# Fitting a nanobody to the helices and loops of an MGMT family protein

This site posed a problem of mixed chemistry: hydrophobic side chains, which are best buried, lay among acidic residues and exposed backbone, which need water or a polar partner. The target was an MGMT family protein from the Cyanobacteriota/Melainabacteria group, and the binder was a 117-residue nanobody. All structures were modeled, so every binding effect described here is a prediction rather than a measurement.

Target sequence: MTLPAKVKKSKNLSPFEHVYEIVRKIPRGKVCTYGEISRRMNKRLSAAAVGWAMNALGNEKTVSKYNSDNVPWHRVINSKGKLSTHHESAELGDDGRPFKLQRVLLEKEGVRFGRDESIDLNEFLWTE

Starting nanobody: QVQLVESGGGLVQAGDSLRLSCAASGRTYSNMTMGWFRQAPGKERERVASIIWVVGKADYADSVKGRFTISRDNAKRTLYLQMNTLKPEDTAVYYCAAKLVFSGIYWGQGTQVTVSS

Predicted starting complex, target first:
């Protein structure tokens, strides 16, 4: 009996699943941009659609092995090195404003933010 | 898909302590933020304390700083609020809340805390 492939190839993934598999490869302490993810999937999805894939991690109507716990969505940022407004905060701050959960998760991994709230892509961008 | 059940409310005297519990069931979310809110009669619901579950970072309303402590037990999937030095103005229905990344807020049914002078 021939063993079936244990690792799903990217060409067999739905567009969103393809995004999640790329995002899961981003190392701890590194970041990637929406545009770079789009490029790595041969522009199968636009950078904006990559953002929509991130938001879909909270969709409980879709049966999926991917979720916000097992896909490091917090490592995906915009091309200016800033956190995206496409992600709603998962916090309950005292002023009702989004607490920057993404920033807390990145800082725990050693990612630093400058005074303008940006990440130095020369230092933190994921390179192959 | 998260269900939240509060317990531990009751009638106490000013200066007493009380501990609230909130049992979370359903899908486990390490990336969620949980918190306690309260609503006194005729007033707006207000945040009391919140905690980022995965890192344990807590934040408090000014009115409870130094008196209340939020904590969690990941193994029991339970959120706590230790309330010390209670005052009559702490009287309210206390609600457990959970905010998941990319979703809305889940609310518990509430537990009454009454502090008599």
């Amino acid at each position: 009996m021939t063993l079936p492939a244990k690792v799903k190839k990217s060409k067999n993934l739905s567009p969103f699943e393809h995004v999640y598999e790329i995002v899961r490869k981003i190392p701890r302490g590194k970041v990637c941009t929406y545009g770079e993810i789009s490029r790595r999937m041969n522009k199968r999805l636009s950078a904006a659609a990559v953002g929509w894939a991130m938001n879909a991690l909270g969709n409980e109507k879709t049966v999926s092995k991917y979720n916000s716990d097992n896909v490091p969505w917090h490592r995906v940022i915009n091309s200016k090195g800033k956190l995206s407004t496409h992600h709603e905060s998962a916090e309950l701050g005292d002023d009702g404003r989004p607490f920057k959960l993404q920033r807390v998760l990145l800082e725990k991994e050693g990612v630093r933010f400058g005074r303008d709230e940006s990440i130095d892509l020369n230092e933190f961008l994921w390179t192959e | 898909q998260v269900q939240l059940v509060e317990s531990g409310g009751g009638l106490v005297q000013a200066g007493d302590s009380l501990r609230l519990s909130c049992a979370a069931s359903g899908r486990t979310y390490s990336n969620m933020t949980m918190g306690w809110f309260r609503q006194a009669p005729g007033k707006e619901r207000e945040r009391v304390a919140s905690i980022i579950w995965v890192v344990g970072k807590a934040d408090y309303a000014d009115s409870v700083k130094g008196r209340f402590t939020i904590s969690r037990d990941n193994a029991k999937r339970t959120l706590y609020l230790q309330m010390n030095t209670l005052k009559p103005e702490d009287t309210a229905v206390y609600y457990c809340a959970a905010k998941l990344v990319f979703s809305g807020i889940y609310w518990g049914q509430g537990t009454q805390v009454t502090v008599s002078s």

Numbering runs sequentially along each chain, without an antibody numbering scheme. Each round mutated the parent, meaning the best nanobody so far, and was compared with it.

## The CDRs and the target's Leu92 loop

In round 1, p.Asn31Ile + p.Thr33Ala + p.Val55Ile was predicted to be harmful. Binder Asn31 and Thr33 had hydrogen-bonded to the backbone of target Ser68 and Ala90, while binder Val55 lay against target Val104 and Lys108. The variant could not be placed reliably. Losing two polar side chains may have mattered, but no mutation was tested alone.

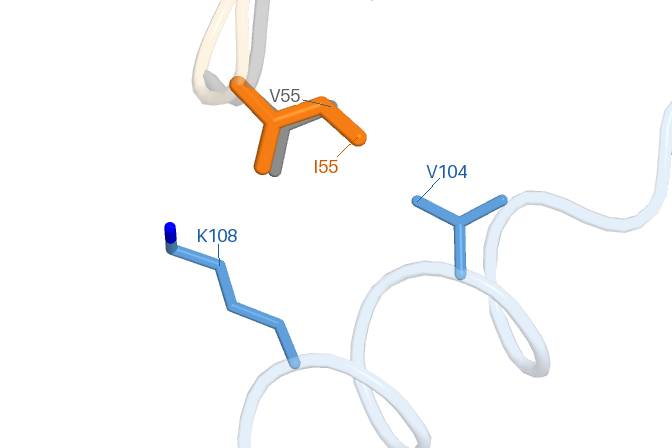
The p.Val55Ile variant overlaid on the parent's pose near target Val104 and Lys108, with the old side chain gray, the new one orange and target residues blue. Here and below, any dashes link polar atoms that lie close in one sampled model; the discussion ignores those that don't recur across predictions.

Round 2, p.Gly35Tyr + p.Tyr106Asn, was predicted to be harmless, and the parent stayed. Binder Tyr35 rested on target Leu92, which glycine had only grazed, but Asn106 gave up the tyrosine's hydrogen bond to target Glu60. Binder Thr33 also left Leu92, so gains and losses may have canceled.

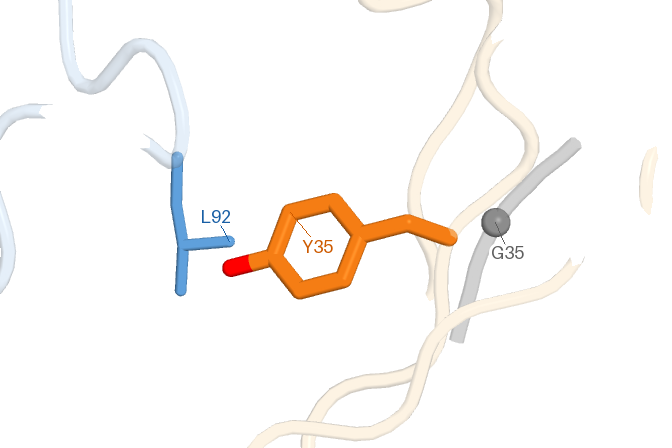
Binder p.Gly35Tyr beside target Leu92.

Round 3 brought p.Tyr29Glu + p.Phe102Leu, computed to be strongly unfavorable. Binder Tyr29 had only brushed target Glu60 and Asp69, whereas Phe102, in CDR3, had nestled against target Met54, Asn55, Leu57 and Trp73. No dependable binding mode emerged. Leucine is smaller and lacks a flat ring, making it the likelier culprit.

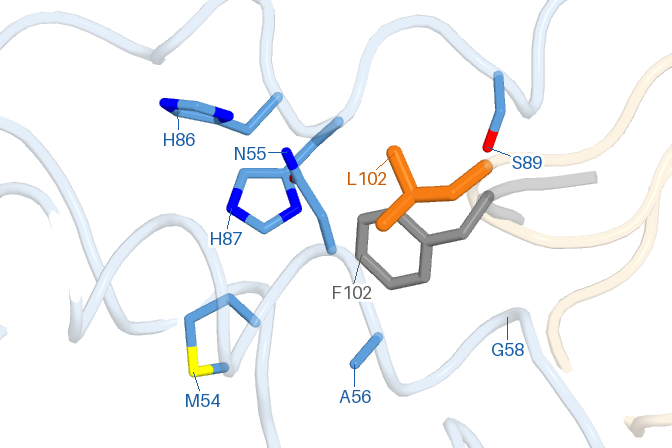
Binder p.Phe102Leu with target Met54, Asn55, Gly58, His86 and His87.

The lone mutation of round 4, p.Ile105Leu, was level with the parent by the score and was not kept. Leucine preserved the contact with target Leu92 and reached Glu91, while binder Arg27 gained a salt bridge to target Glu60. Either aliphatic shape apparently served.

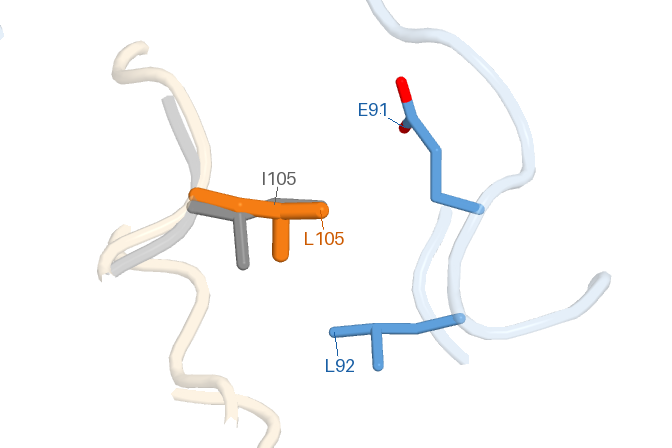
Binder p.Ile105Leu beside target Glu91 and Leu92.

## CDR1 at Asp69 and CDR2 at the Val104 helix

In round 5, p.Ser30Thr + p.Asn31Leu + p.Ile52Pro was inferior by the score. Binder Ser30 and Asn31 had hydrogen-bonded to target Asp69 and Ser68, and Ile52 had covered target Phe99, Leu101 and Val104. The variant's position was uncertain. Proline could have distorted CDR2, although replacing Asn31 with a hydrophobic residue, as in round 1, was also suspect.

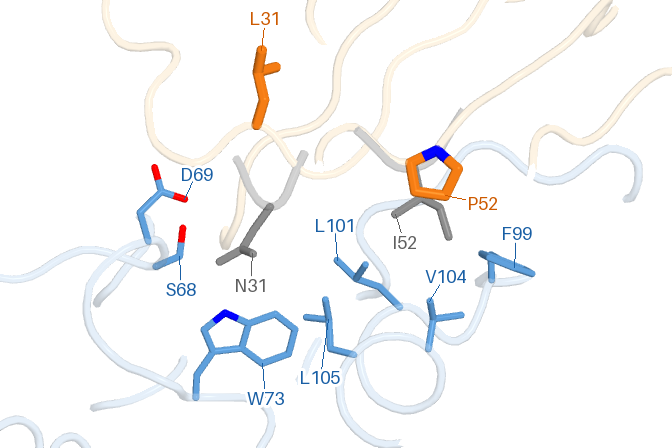
Binder p.Ile52Pro and p.Asn31Leu overlaid on the parent's pose, with target Ser68, Asp69, Phe99, Leu101 and Val104.

Round 6, p.Tyr29Glu + p.Val54Asn + p.Asp59Glu, was computed to be neutral and was set aside. Binder Glu29 hydrogen-bonded to target Ser68 as Asn31 lost its bond there, and Asn54 surrendered a faint contact with target Leu105. Binder Glu59 reached target Phe99 but remained near the similarly negative Asp94. Tolerance of Glu29 here pointed further toward Leu102 as the trouble in round 3.

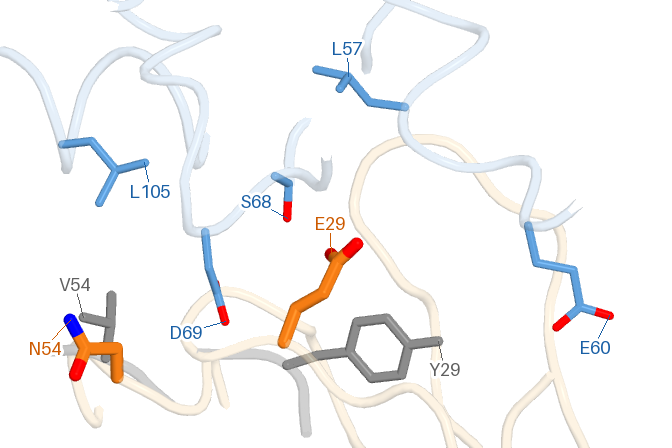
Binder p.Tyr29Glu and p.Val54Asn with target Glu60, Ser68, Asp69 and Leu105.

Round 7 paired p.Ser30Asp + p.Thr33Val and was predicted to be helpful, yielding a new parent. Binder Asp30 lost serine's hydrogen bonds to target Asp69. Val33 gave up threonine's bond to the target Ala90 backbone and lay against Leu92 and Gly96, while binder Phe37 reached target Glu91. Nonpolar contact may have compensated, but these changes did not readily explain the gain.

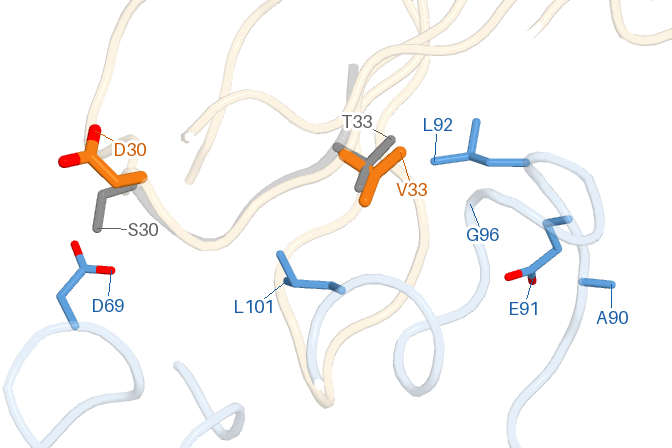
Binder p.Thr33Val and p.Ser30Asp with target Asp69, Ala90, Leu92 and Gly96.

For round 8, p.Asp30Ile + p.Val54Ile + p.Phe102Leu was far inferior by the score. Binder Asp30 and Val54 had been at the fringe of the interface, while Phe102 had sat among target Met54, Asn55, Leu57, Trp73 and Thr85. The modeled complex became unreliable. A second large loss involving Leu102 suggested that the ring mattered, without isolating it.

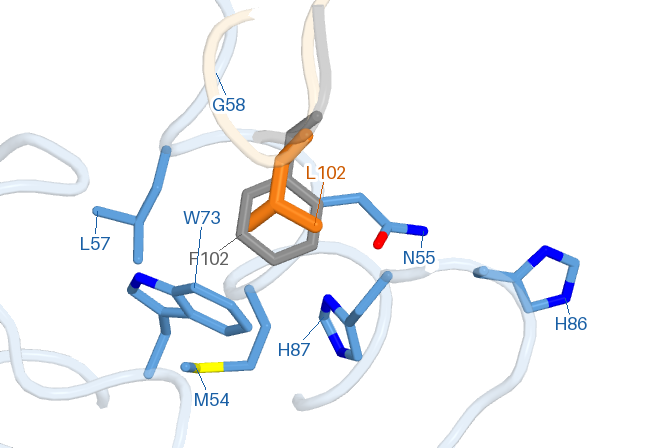
Binder p.Phe102Leu with target Met54, Asn55, Leu57 and Trp73.

Round 9, p.Thr28Arg + p.Tyr29Leu + p.Val33Thr, was computed to be favorable and became the parent. Binder Arg28 lay along target Asp69, which threonine had scarcely reached, and hydrogen-bonded to it through the backbone. Leu29 relinquished tyrosine's contacts with target Asn67 and Asp69, and the restored Thr33 still met target Leu92. Positive charge near an acidic loop plausibly helped, though the credit belonged to the set.

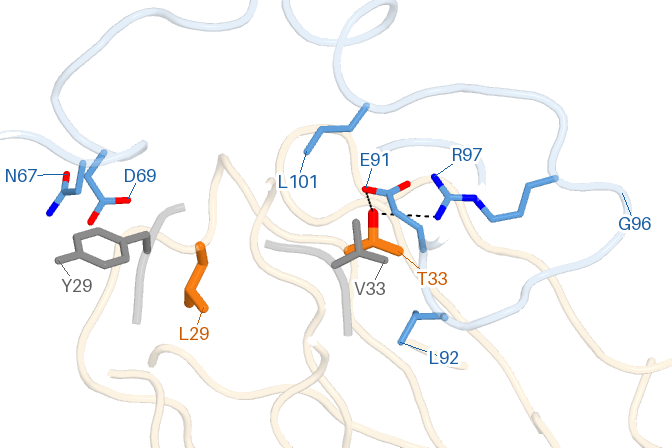
Binder p.Val33Thr and p.Tyr29Leu with target Asn67, Asp69, Leu92 and Gly96.

In round 10, p.Arg27Val + p.Asp59Ala + p.Leu100Ala was predicted to be very harmful. In the parent, binder Arg27 touched target Asn67, hydrogen-bonded to Ser68 and formed a salt bridge with Asp69; binder Asp59 and Leu100 made only glancing contacts. The variant found no convincing placement, most plausibly because valine could supply neither polar interaction.

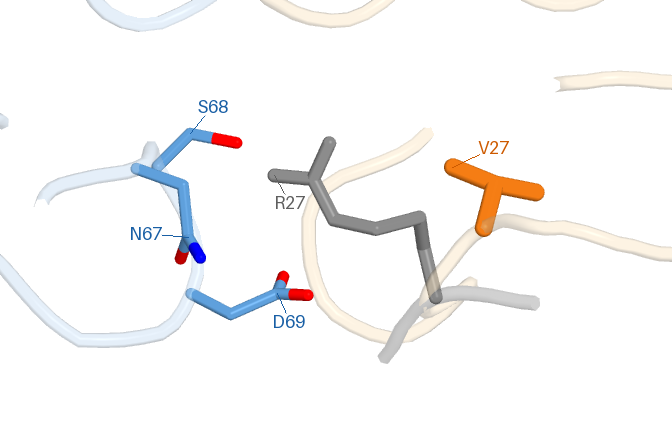
Binder p.Arg27Val with target Asn67, Ser68 and Asp69.

## CDR3 and CDR1 across the helices and loops

Round 11, p.Val54Pro + p.Lys99Arg + p.Ile105Tyr, was computed to be unfavorable. Binder Pro54 kept valine's contact with target Lys108 and added Leu101. Binder Arg99 and Tyr105 stayed on target Leu92 and gained hydrogen bonds to the backbone of Glu91 and Gly93, respectively. The added contacts left the loss unexplained.

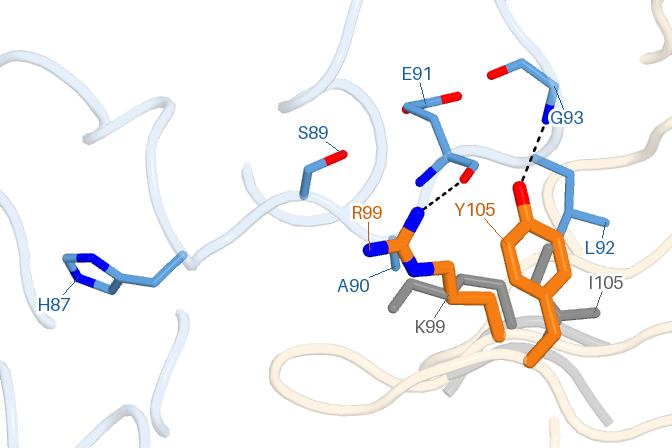
Binder p.Lys99Arg and p.Ile105Tyr with target Ala90, Glu91, Leu92 and Gly93.

With p.Val101Ile + p.Phe102Tyr + p.Ile105Val, round 12 was about equal by the score, and the parent stood. Binder Tyr102 retained the ring's contacts and added target His87, which Ile101 no longer touched, though it stayed on target Trp73. Binder Val105 met target Glu91 in place of Leu92. These similar side chains seemed mostly to redistribute contacts.

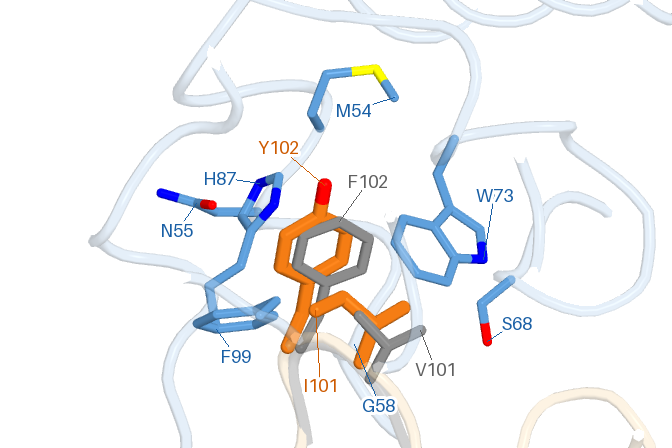
Binder p.Phe102Tyr and p.Val101Ile with target Met54, Asn55, Trp73 and His87.

In round 13, p.Arg27Lys alone was predicted to be severely harmful. Lysine only skimmed target Asp69, losing arginine's salt bridge and its contacts with Asn67 and Ser68. Charge was evidently insufficient: the longer reach and multiple hydrogen-bond donors of the guanidinium group probably let arginine engage several residues at once.

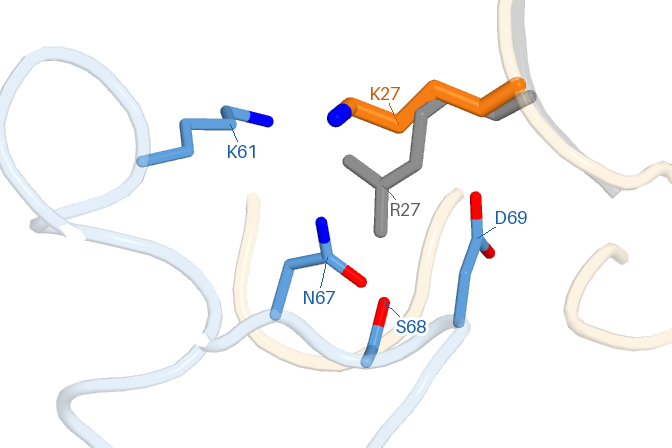
Binder p.Arg27Lys with target Asn67, Ser68 and Asp69.

Round 14 took p.Phe102Tyr by itself, which was superior by the score and was carried forward. The ring stayed against target Met54, Asn55 and Leu57, exchanged Trp73 for Thr85, and its backbone hydrogen-bonded to target Glu88. That bond did not involve the hydroxyl, so the benefit may have come from reseating the loop. The accompanying mutations in round 12 had apparently masked it.

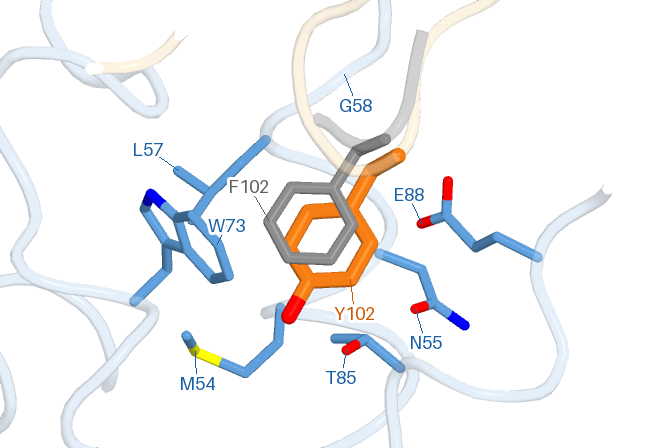
Binder p.Phe102Tyr with target Met54, Asn55, Leu57, Trp73, Thr85 and Glu88.

Round 15, p.Arg27Gln + p.Tyr106Val, was computed to be heavily unfavorable. Neutral Gln27 made only fleeting contact with target Ser68 and Asp69, and Val106 lost tyrosine's hydrogen bond to target Glu60. Since replacing Tyr106 had been tolerated in round 2, albeit in another background, the missing arginine was the stronger explanation.

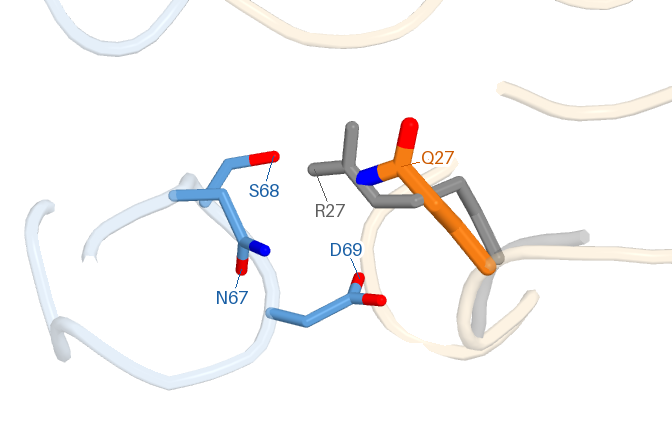
Binder p.Arg27Gln with target Asn67, Ser68 and Asp69.

## The whole interface

The best design came from round 14 and carried p.Thr28Arg + p.Tyr29Leu + p.Ser30Asp + p.Phe102Tyr. It was far superior to the start by the score, with a confidently modeled interface.

Final nanobody: QVQLVESGGGLVQAGDSLRLSCAASGRRLDNMTMGWFRQAPGKERERVASIIWVVGKADYADSVKGRFTISRDNAKRTLYLQMNTLKPEDTAVYYCAAKLVYSGIYWGQGTQVTVSS

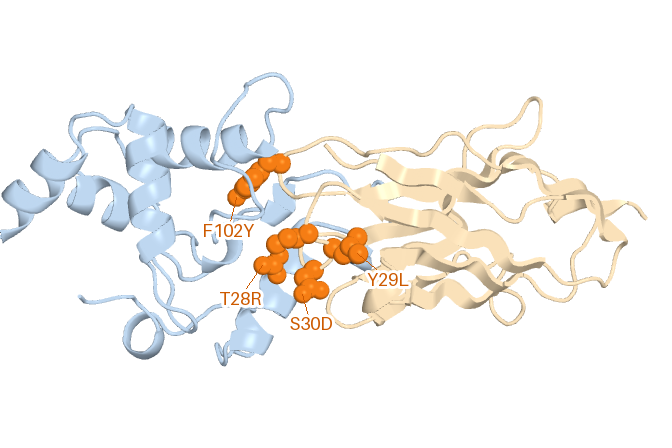
The final complex, with the target pale blue, the binder pale orange and side chains that differ from the start as orange spheres.

The predictions favored two anchors on the binder: arginine at 27, engaging target Asn67, Ser68 and Asp69, and an aromatic ring at 102, preferably tyrosine, against target Met54, Asn55 and Leu57. Binder Arg28 and Asn31 added hydrogen bonds to the Asp69 loop. Binder Thr33, Phe37, Arg47, Ser50 and Lys99 surrounded target Leu92, while aliphatic Ile52 and Val55 covered target Val104. Binder positions 29 and 105 allowed more latitude.

The clearest thing to avoid was replacing Arg27, even with lysine. Leucine at 102, hydrophobic residues at 31 and proline in CDR2 also accompanied predicted losses, though only in combinations. Preserving the two anchors appeared to matter more than adding contacts.